Biochemist: One glutamate, on a loop of the target, meets a leucine, an arginine and a lysine of the starting binder all at once. The target is immunity protein 50 of a polymorphic toxin system from Lachnotalea glycerini, and its partner is a 66-residue minibinder.

The target reads: MYEWFDNGFVINNIFENQNIFIGSEVDNINYRPLSGIVTMEILTKCDVINPPKKWEKWDFVTVNIELAGIEEFNAKTNSGKMVLNEIVISKEDEQYILEITGKDKSNIICKFVIGRVHNLIPMVYKPEWERYESSLI

The starting binder reads: MTLRERAEAVRKKYPSNDPLIRRLFRSFYYALETYDVDDPKNFFSLKDFLDFIERQAKRKAAKAAQ

Here is the predicted structure of the unmutated complex.
Amino acid sequence: MYEWFDNGFVINNIFENQNIFIGSEVDNINYRPLSGIVTMEILTKCDVINPPKKWEKWDFVTVNIELAGIEEFNAKTNSGKMVLNEIVISKEDEQYILEITGKDKSNIICKFVIGRVHNLIPMVYKPEWERYESSLI
Amino acid sequence: MTLRERAEAVRKKYPSNDPLIRRLFRSFYYALETYDVDDPKNFFSLKDFLDFIERQAKRKAAKAAQ
């Protein structure tokens, strides 16, 4: 359940009730303490159940999320891939507490007011450049 | 009325010293200065974000009046 997002229905529309975080990769973590914003790119290989009309081809989907009203942000990360093993979300005093744990012993703990899904982007692997690119038309 | 003007109106209508409300406004102003509101790929609506903030500010004002 994605109630910690004000617009969490966009995830459910595309993926239904799958947990898109477990087994995904996290990249591009950004924290702006003055603005109280944390952003993350979540690279999920979950099955796309209801693809939006413009999506034609993808190897995975990048879900760009924003956590707003940040009170606390703690992160211990390692170089390389951060593959999510566990996610726990709880609510305390009108705020959410997110804890995610990677297989590499990385850990992110965040206390915030509300999350928002910025966008979801279908991605295709380009082996000639060893990178992923958007496949949106 | 711009979203910035509306945000200022909300702060006047529901003034608050609550840290939760202040953090929300800081996040909103960052988003307002940073997000391309016309990008068709975005599922994010700054109007919806401000609507959320107004609801929280109104709720806090109602509790303060108790």
């Amino acid at each position: 359940m994605y109630e910690w997002f004000d617009n969490g229905f966009v995830i459910n529309n595309i993926f239904e009730n799958q947990n898109i975080f477990i087994g995904s990769e996290v990249d591009n973590i950004n924290y702006r303490p003055l603005s109280g914003i944390v952003t993350m790119e979540i690279l999920t290989k979950c099955d796309v159940i209801n693809p939006p009309k413009k999506w034609e081809k993808w190897d995975f989907v990048t879900v760009n999320i924003e956590l707003a009203g940040i009170e606390e942000f703690n992160a211990k990360t390692n170089s390389g891939k951060m593959v999510l093993n566990e996610i726990v979300i709880s609510k305390e005093d009108e705020q959410y507490i997110l804890e995610i744990t990677g297989k590499d012993k990385s850990n992110i703990i965040c206390k915030f007011v509300i999350g928002r899904v910025h966008n979801l982007i279908p991605m295709v692997y380009k082996p000639e450049w060893e990178r992923y690119e958007s496949s949106l038309i | 009325m711009t979203l910035r003007e509306r945000a200022e109106a909300v702060r006047k209508k529901y003034p608050s010293n609550d840290p939760l409300i202040r953090r929300l406004f800081r996040s909103f102003y960052y988003a307002l200065e940073t997000y391309d509101v016309d990008d068709p790929k975005n599922f994010f609506s700054l109007k919806d974000f401000l609507d959320f903030i107004e609801r929280q500010a109104k709720r806090k004002a109602a509790k303060a009046a108790q």

Structural biologist: That is the target's Glu94. The binder reaches it and the neighbouring strands with helix 2, helix 3 and the loop between them. Every structure and outcome we discuss is computed, not measured. Each mutant carries replacements in the binder and is compared with the parent, the best design so far.

Biochemist: Does Leu20Met damage binding?

Structural biologist: It doesn't; predicted binding improves. On helix 2, leucine rests against the target's Glu94 and Val113, while methionine keeps only Val113. Its flexible, unbranched chain may fit better, though the contacts alone don't explain the gain. This becomes the parent.

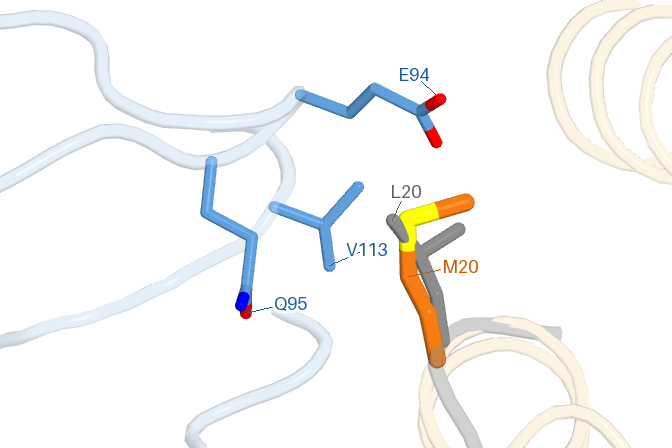
Leu20Met, with the old side chain gray, the new one orange, and target residues Glu94, Gln95 and Val113 blue. Only one of the repeated predictions is pictured each time, with dashes for its possible hydrogen bonds; the discussion ignores those that don't recur across predictions.

Biochemist: Is Arg11Gln + Gln56Lys + Lys60Arg likely to make the binder stickier?

Structural biologist: Yes, likely stickier. On helix 3, Lys56 forms a salt bridge with the target's Glu94 and leans on Val113, where glutamine has no lasting contact. Arg60 preserves its predecessor's bridge to Glu94, and position 11, on helix 1, stays off the interface. More positive charge around the glutamate plausibly helps, but no replacement is isolated. All three carry forward.

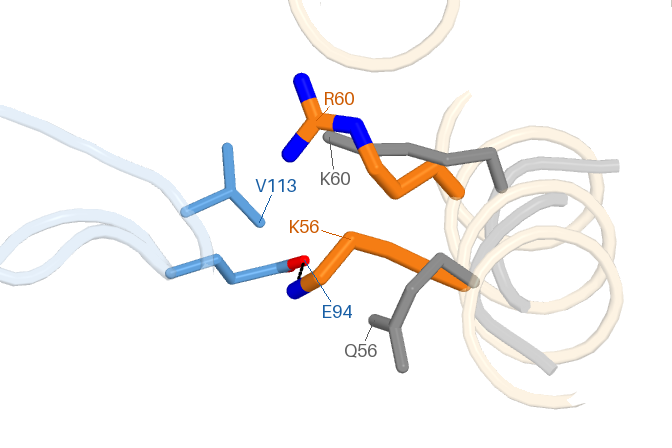
Gln56Lys + Lys60Arg beside target Glu94 and Val113.

Biochemist: What is the binding consequence of Lys47Ser?

Structural biologist: None, essentially, in the prediction. Neither residue at this helix 3 position engages the target steadily. The binder's Arg59 loses its bridge to target Glu94, apparently at little cost. The parent stays.

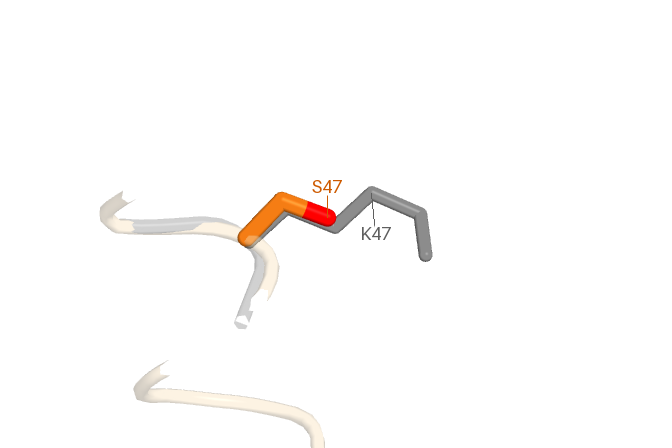
Lys47Ser, with no target residue close enough to draw.

Biochemist: Is Phe43Met likely to gain or lose affinity?

Structural biologist: Likely to gain. Both loop residues nestle against the target's Val10, Asn119 and Leu120, and hydrogen-bond through their backbone to Asn7 and His118. Methionine may adapt to that spot better than a rigid ring. Nearby, binder Lys41 picks up target Ile121, while binder Asn42 loses a hydrogen bond to target Asn119. This is the new parent.

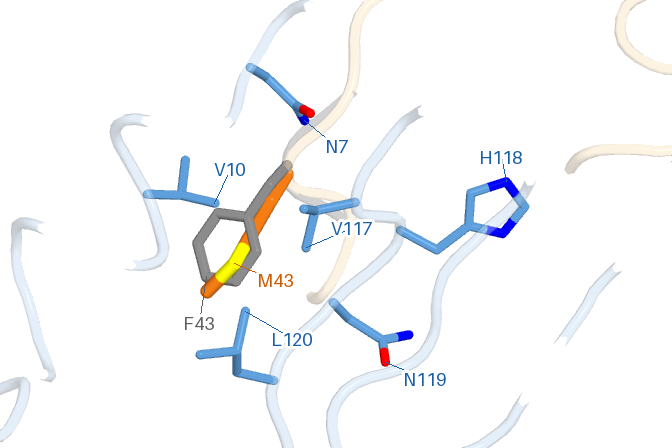
Phe43Met among target Asn7, Val10, His118, Asn119 and Leu120.

Biochemist: Does Ala31Leu + Met43Tyr + Phe52Val harm binding?

Structural biologist: It does; predicted binding suffers badly. The binder shifts, and Tyr43 loses methionine's contacts. Leu31, unlike alanine, reaches the target's Ala68 and Ile114 from helix 2, and position 52 on helix 3 trades Ile114 for Glu94 while keeping Val113. Redistributed bulk may upset the fit, but this mutant can't apportion blame.

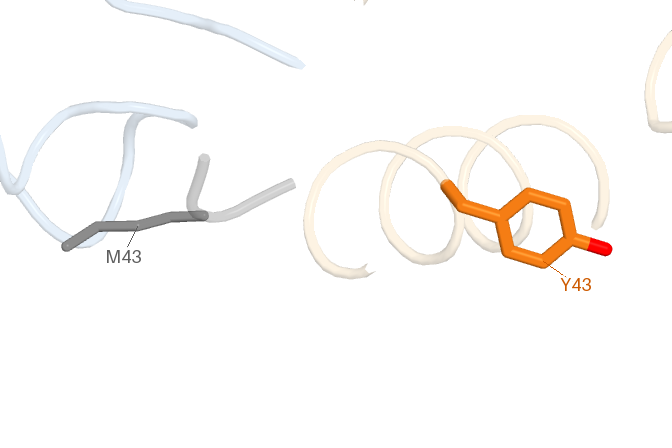
Met43Tyr in superposed binders, with no target residue in drawing range.

Biochemist: Would Lys41Ser + Met43Tyr + Arg60Lys make it stickier?

Structural biologist: No, likely less sticky. In the loop, Lys41 lies along the target's Ile121 and Leu136, whereas the short serine only grazes Asn119. Lys60 still bridges to target Glu94 but lacks arginine's packing there, and Tyr43 retains methionine's contacts. Reduced packing is a plausible cause. We keep the parent.

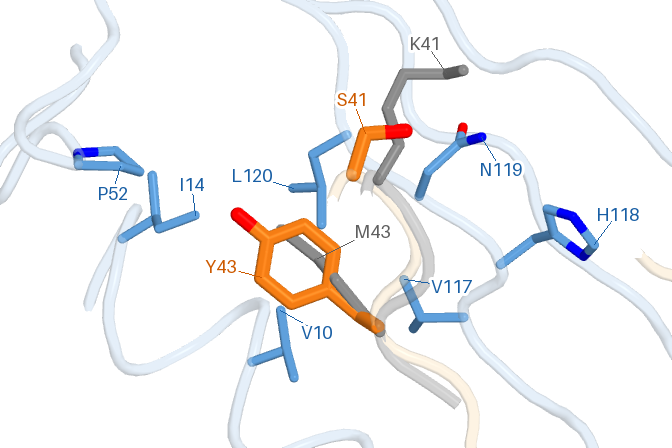
Lys41Ser + Met43Tyr near target Val10, His118, Asn119 and Leu120.

Biochemist: Give me a verdict on Arg26Ile.

Structural biologist: Decline, and a steep predicted one. Arg26, on helix 2, lies against Ser35 in a target loop. With isoleucine, no reliable binding arrangement emerges. A long polar side chain may suit that spot better than a branched, greasy one, but I have no new contacts to judge from.

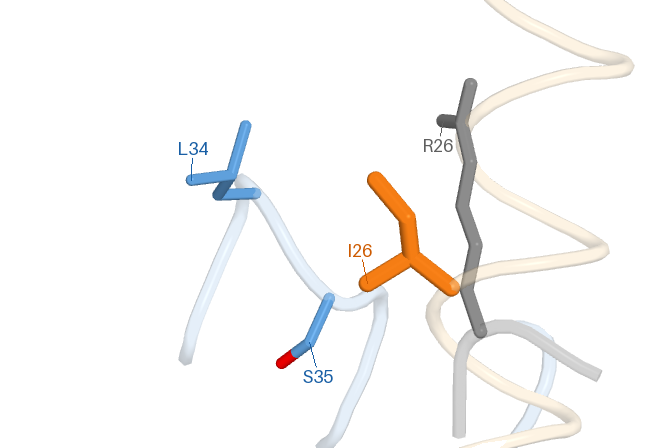
Arg26Ile beside target Leu34 and Ser35.

Biochemist: Should Met43Tyr + Phe49Met + Arg60Lys gain or lose affinity?

Structural biologist: It is expected to lose a great deal. The parent's Phe49, on helix 3, sits against the target's Ala68 and Arg116, its Met43 by Val10, and its Arg60 by Glu94. With all three changed, the binder can't be placed with confidence, so the cause stays unresolved.

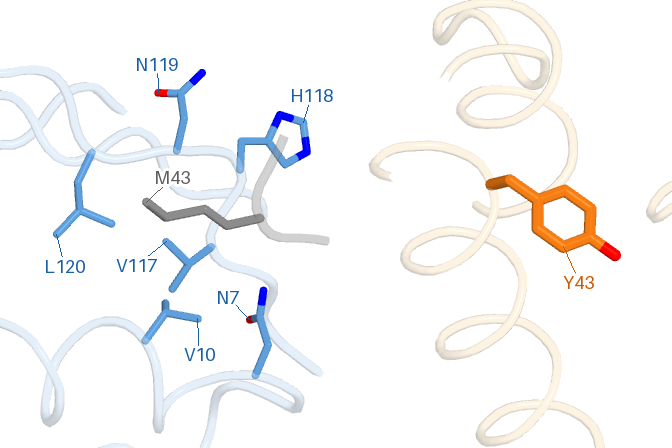
Met43Tyr overlaid on the parent complex, with target Asn7, Val10, His118 and Leu120.

Biochemist: Does Met20His damage binding?

Structural biologist: It does, severely, in the model. The parent's Met20 now touches the target's Glu94, Gln95 and Val113. Histidine merely brushes target Glu71, the binder moves, and its Arg23 lets go of target Gly69. I infer that the Val113 patch prefers a flexible nonpolar chain to a polar ring.

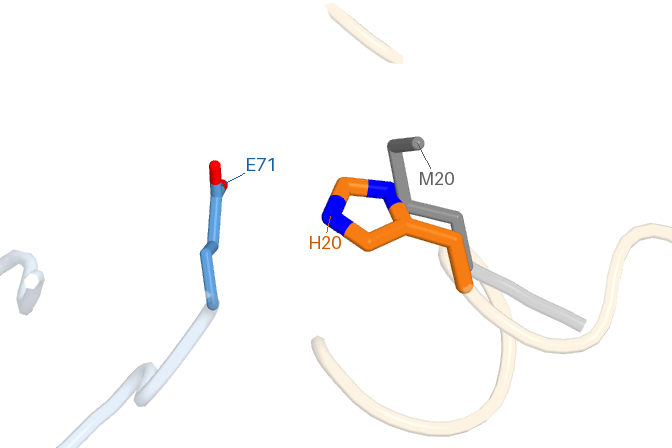
Met20His in superposed binders, near target Glu71.

Biochemist: Is Met43Tyr + Phe44Gln + Ala62Glu likely to be stickier?

Structural biologist: No, likely far less sticky. The binder repositions, and neither loop residue holds the target any longer: position 43 loses its contacts, and glutamine doesn't reproduce Phe44's packing against target His118. Position 62, on helix 3, has no stable contact either way. Losing the ring at 44 may matter, but it isn't separated here.

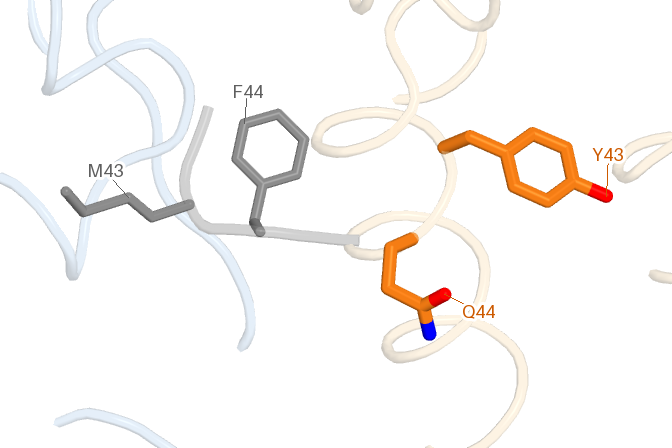
Met43Tyr + Phe44Gln in superposed binders, with no target residue near enough to show.

Biochemist: How would you sum up Val37Leu?

Structural biologist: Decline, predicted to be large. This loop valine has no persistent target contact, yet the leucine mutant yields no trustworthy complex. Contacts don't explain that; perhaps valine helps shape the binder's loop.

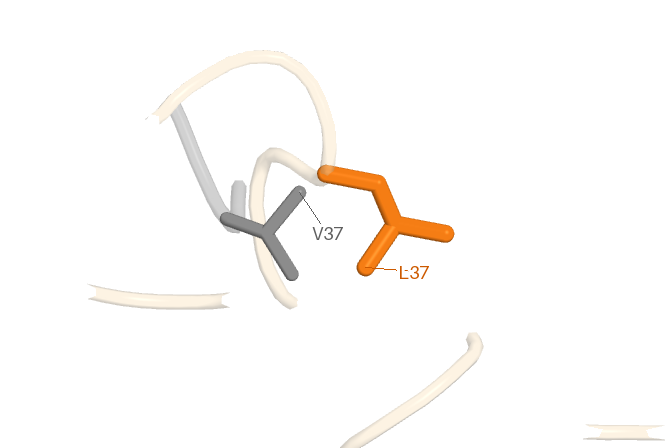
Val37Leu overlaid on the parent complex, with no target residue in range.

Biochemist: Does Met43Tyr + Phe52Trp + Arg59His stand to gain or lose affinity?

Structural biologist: Likely to lose, heavily. Tyr43 and Trp52 keep their predecessors' partners, but His59, on helix 3, only skims target Glu94, where arginine forms a salt bridge. The binder's Phe49 also leaves target Ala68, and its Lys56 leaves target Val113. Lost charge and bulkier rings could both contribute.

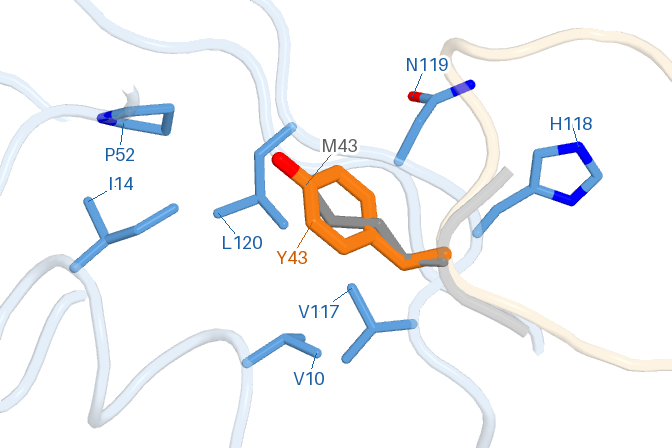
Met43Tyr among target Val10, Ile14, His118 and Leu120.

Biochemist: Does Asp48Asn hurt binding?

Structural biologist: It does; computed binding suffers greatly. Neither side chain at this helix 3 position contacts the target steadily, yet the binder shifts and its Met20 leaves the target's Glu94, Gln95 and Val113. The negative charge may support the binder's own structure, but the contacts offer no direct explanation.

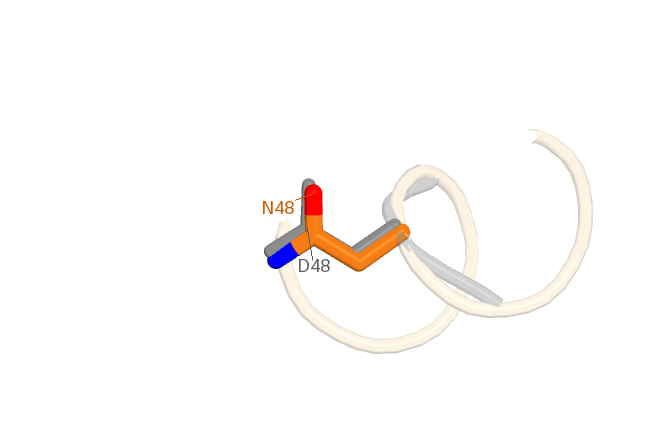
Asp48Asn in superposed binders, with no target residue close enough to draw.

Biochemist: Would Ala31Leu alone make the binder stickier?

Structural biologist: No, likely much less sticky. Leucine again reaches the target's Ala68 and Ile114, which alanine doesn't, but the binder is displaced and Met20 loses its partners. The added bulk probably wedges helix 2 out of position. This replacement could suffice to explain the earlier triple mutant containing it, and it shows how a new contact can cost existing ones.

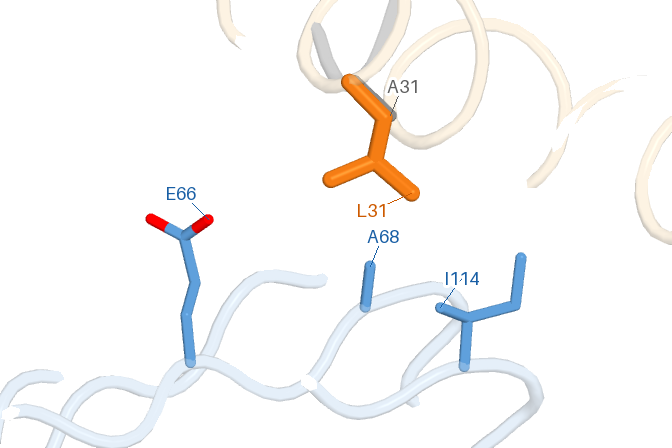
Ala31Leu in superposed binders, with target Glu66, Ala68 and Ile114.

Biochemist: What is your a verdict on Phe44Arg?

Structural biologist: Decline, a sharp one by prediction. Phenylalanine lies against the target's His118, while arginine finds no steady partner and the binder settles differently. The aromatic ring probably helps seat the binder's loop on that strand.

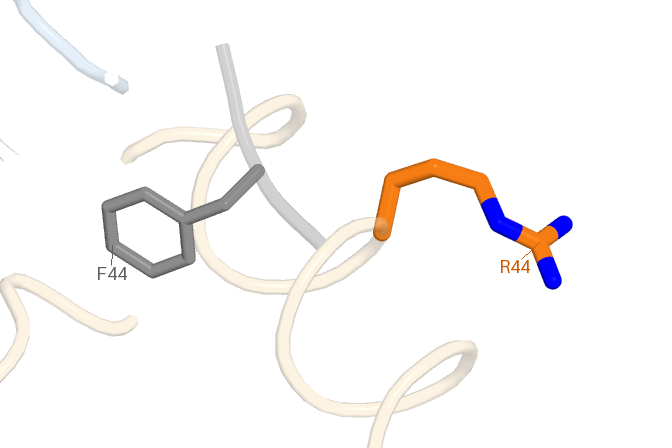
Phe44Arg in superposed binders, with no target residue in drawing range.

Biochemist: Is Arg23Ala likely to gain or lose affinity?

Structural biologist: Likely to lose a lot. From helix 2, arginine forms a salt bridge with the target's Glu71 and hydrogen-bonds to Gln95 and the Gly69 backbone. Alanine retains only a touch on Gly69. It has neither the reach nor the charged tip for that network, which probably explains the drop.

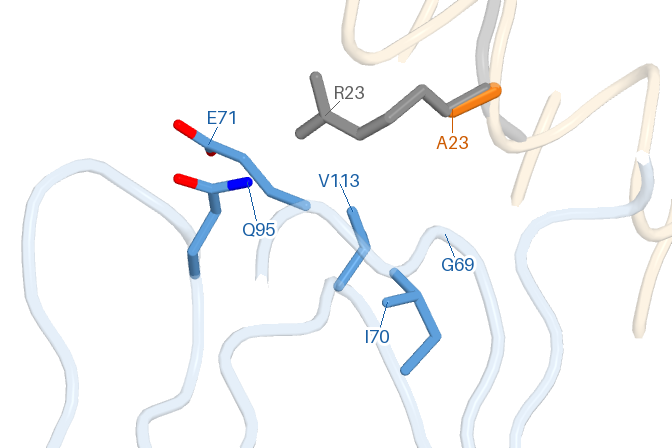
Arg23Ala facing target Gly69, Glu71 and Gln95.

Biochemist: Does Phe49Tyr damage binding?

Structural biologist: It does; modelled binding falls steeply. Phenylalanine fits against the target's Ala68 and Arg116, whereas the tyrosine mutant has no dependable placement. The extra hydroxyl may lack room or a hydrogen-bond partner, though that is conjecture.

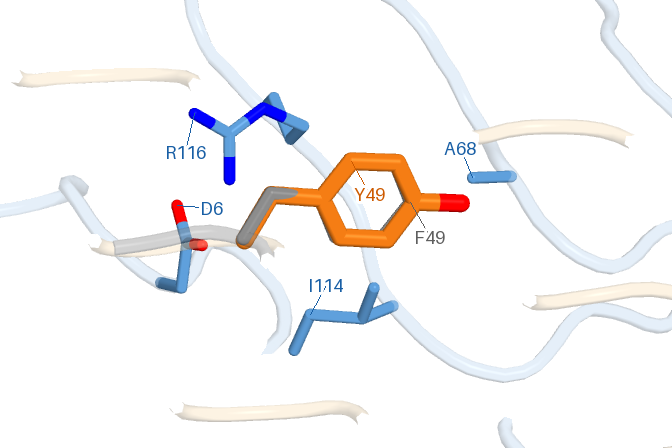
Phe49Tyr overlaid on the parent complex, with target Asp6, Ala68, Ile114 and Arg116.

Biochemist: Is Arg23Phe likely to make it stickier?

Structural biologist: No, likely far less sticky. No convincing complex is predicted, and a phenyl ring can't supply arginine's polar bonds to the target's Gly69, Glu71 and Gln95. Together with the alanine mutant, this suggests that the position needs charge and hydrogen bonding, beyond mere bulk.

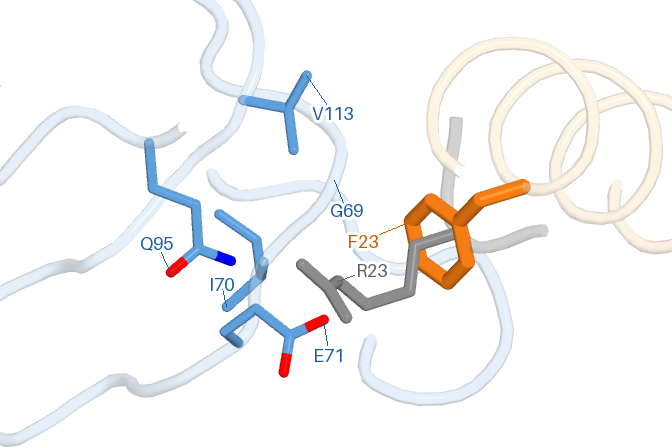
Arg23Phe facing target Gly69, Glu71 and Gln95.

Biochemist: Which design comes out best overall?

Structural biologist: The parent carrying Arg11Gln + Leu20Met + Phe43Met + Gln56Lys + Lys60Arg. It is predicted to bind far better than the start, with a confidently modelled interface.

Its sequence is: MTLRERAEAVQKKYPSNDPMIRRLFRSFYYALETYDVDDPKNMFSLKDFLDFIERKAKRRAAKAAQ

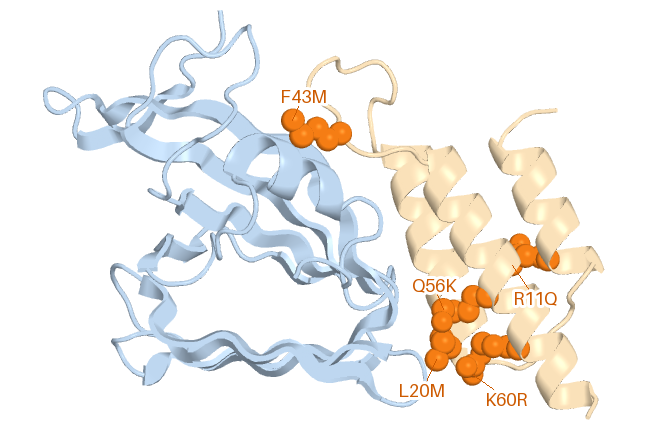
The whole final complex, with the target pale blue, the binder pale orange, and side chains that differ from the start as orange spheres.

Biochemist: So what does this target want from a binder?

Structural biologist: The predictions favor flexible, nonpolar methionines at binder position 20, by the target's Val113, and at 43, by its Val10 and Leu120. They favor positive charge facing the target's glutamates: Arg23 for Glu71, and the cluster of Lys56, Arg59 and Arg60 for Glu94. They also favor keeping Phe44 against target His118, Phe49 against target Ala68 and Arg116, and Arg26 against target Ser35.

The binder's Lys41 and Phe52 add packing, though they are only replaced alongside other residues. Its Leu24, Ser27, Tyr30, Tyr35 and Ser45 also line the interface, but are never varied.

In the binder, the predictions disfavor leucine's bulk at 31, histidine at 20, tyrosine at 49 and stripping the polar tip from 23. Tyrosine at 43 appears only in poorer mutants, but never alone, so its own effect is uncertain. They also favor retaining Val37 and Asp48, where even conservative replacements are costly despite the lack of steady target contact.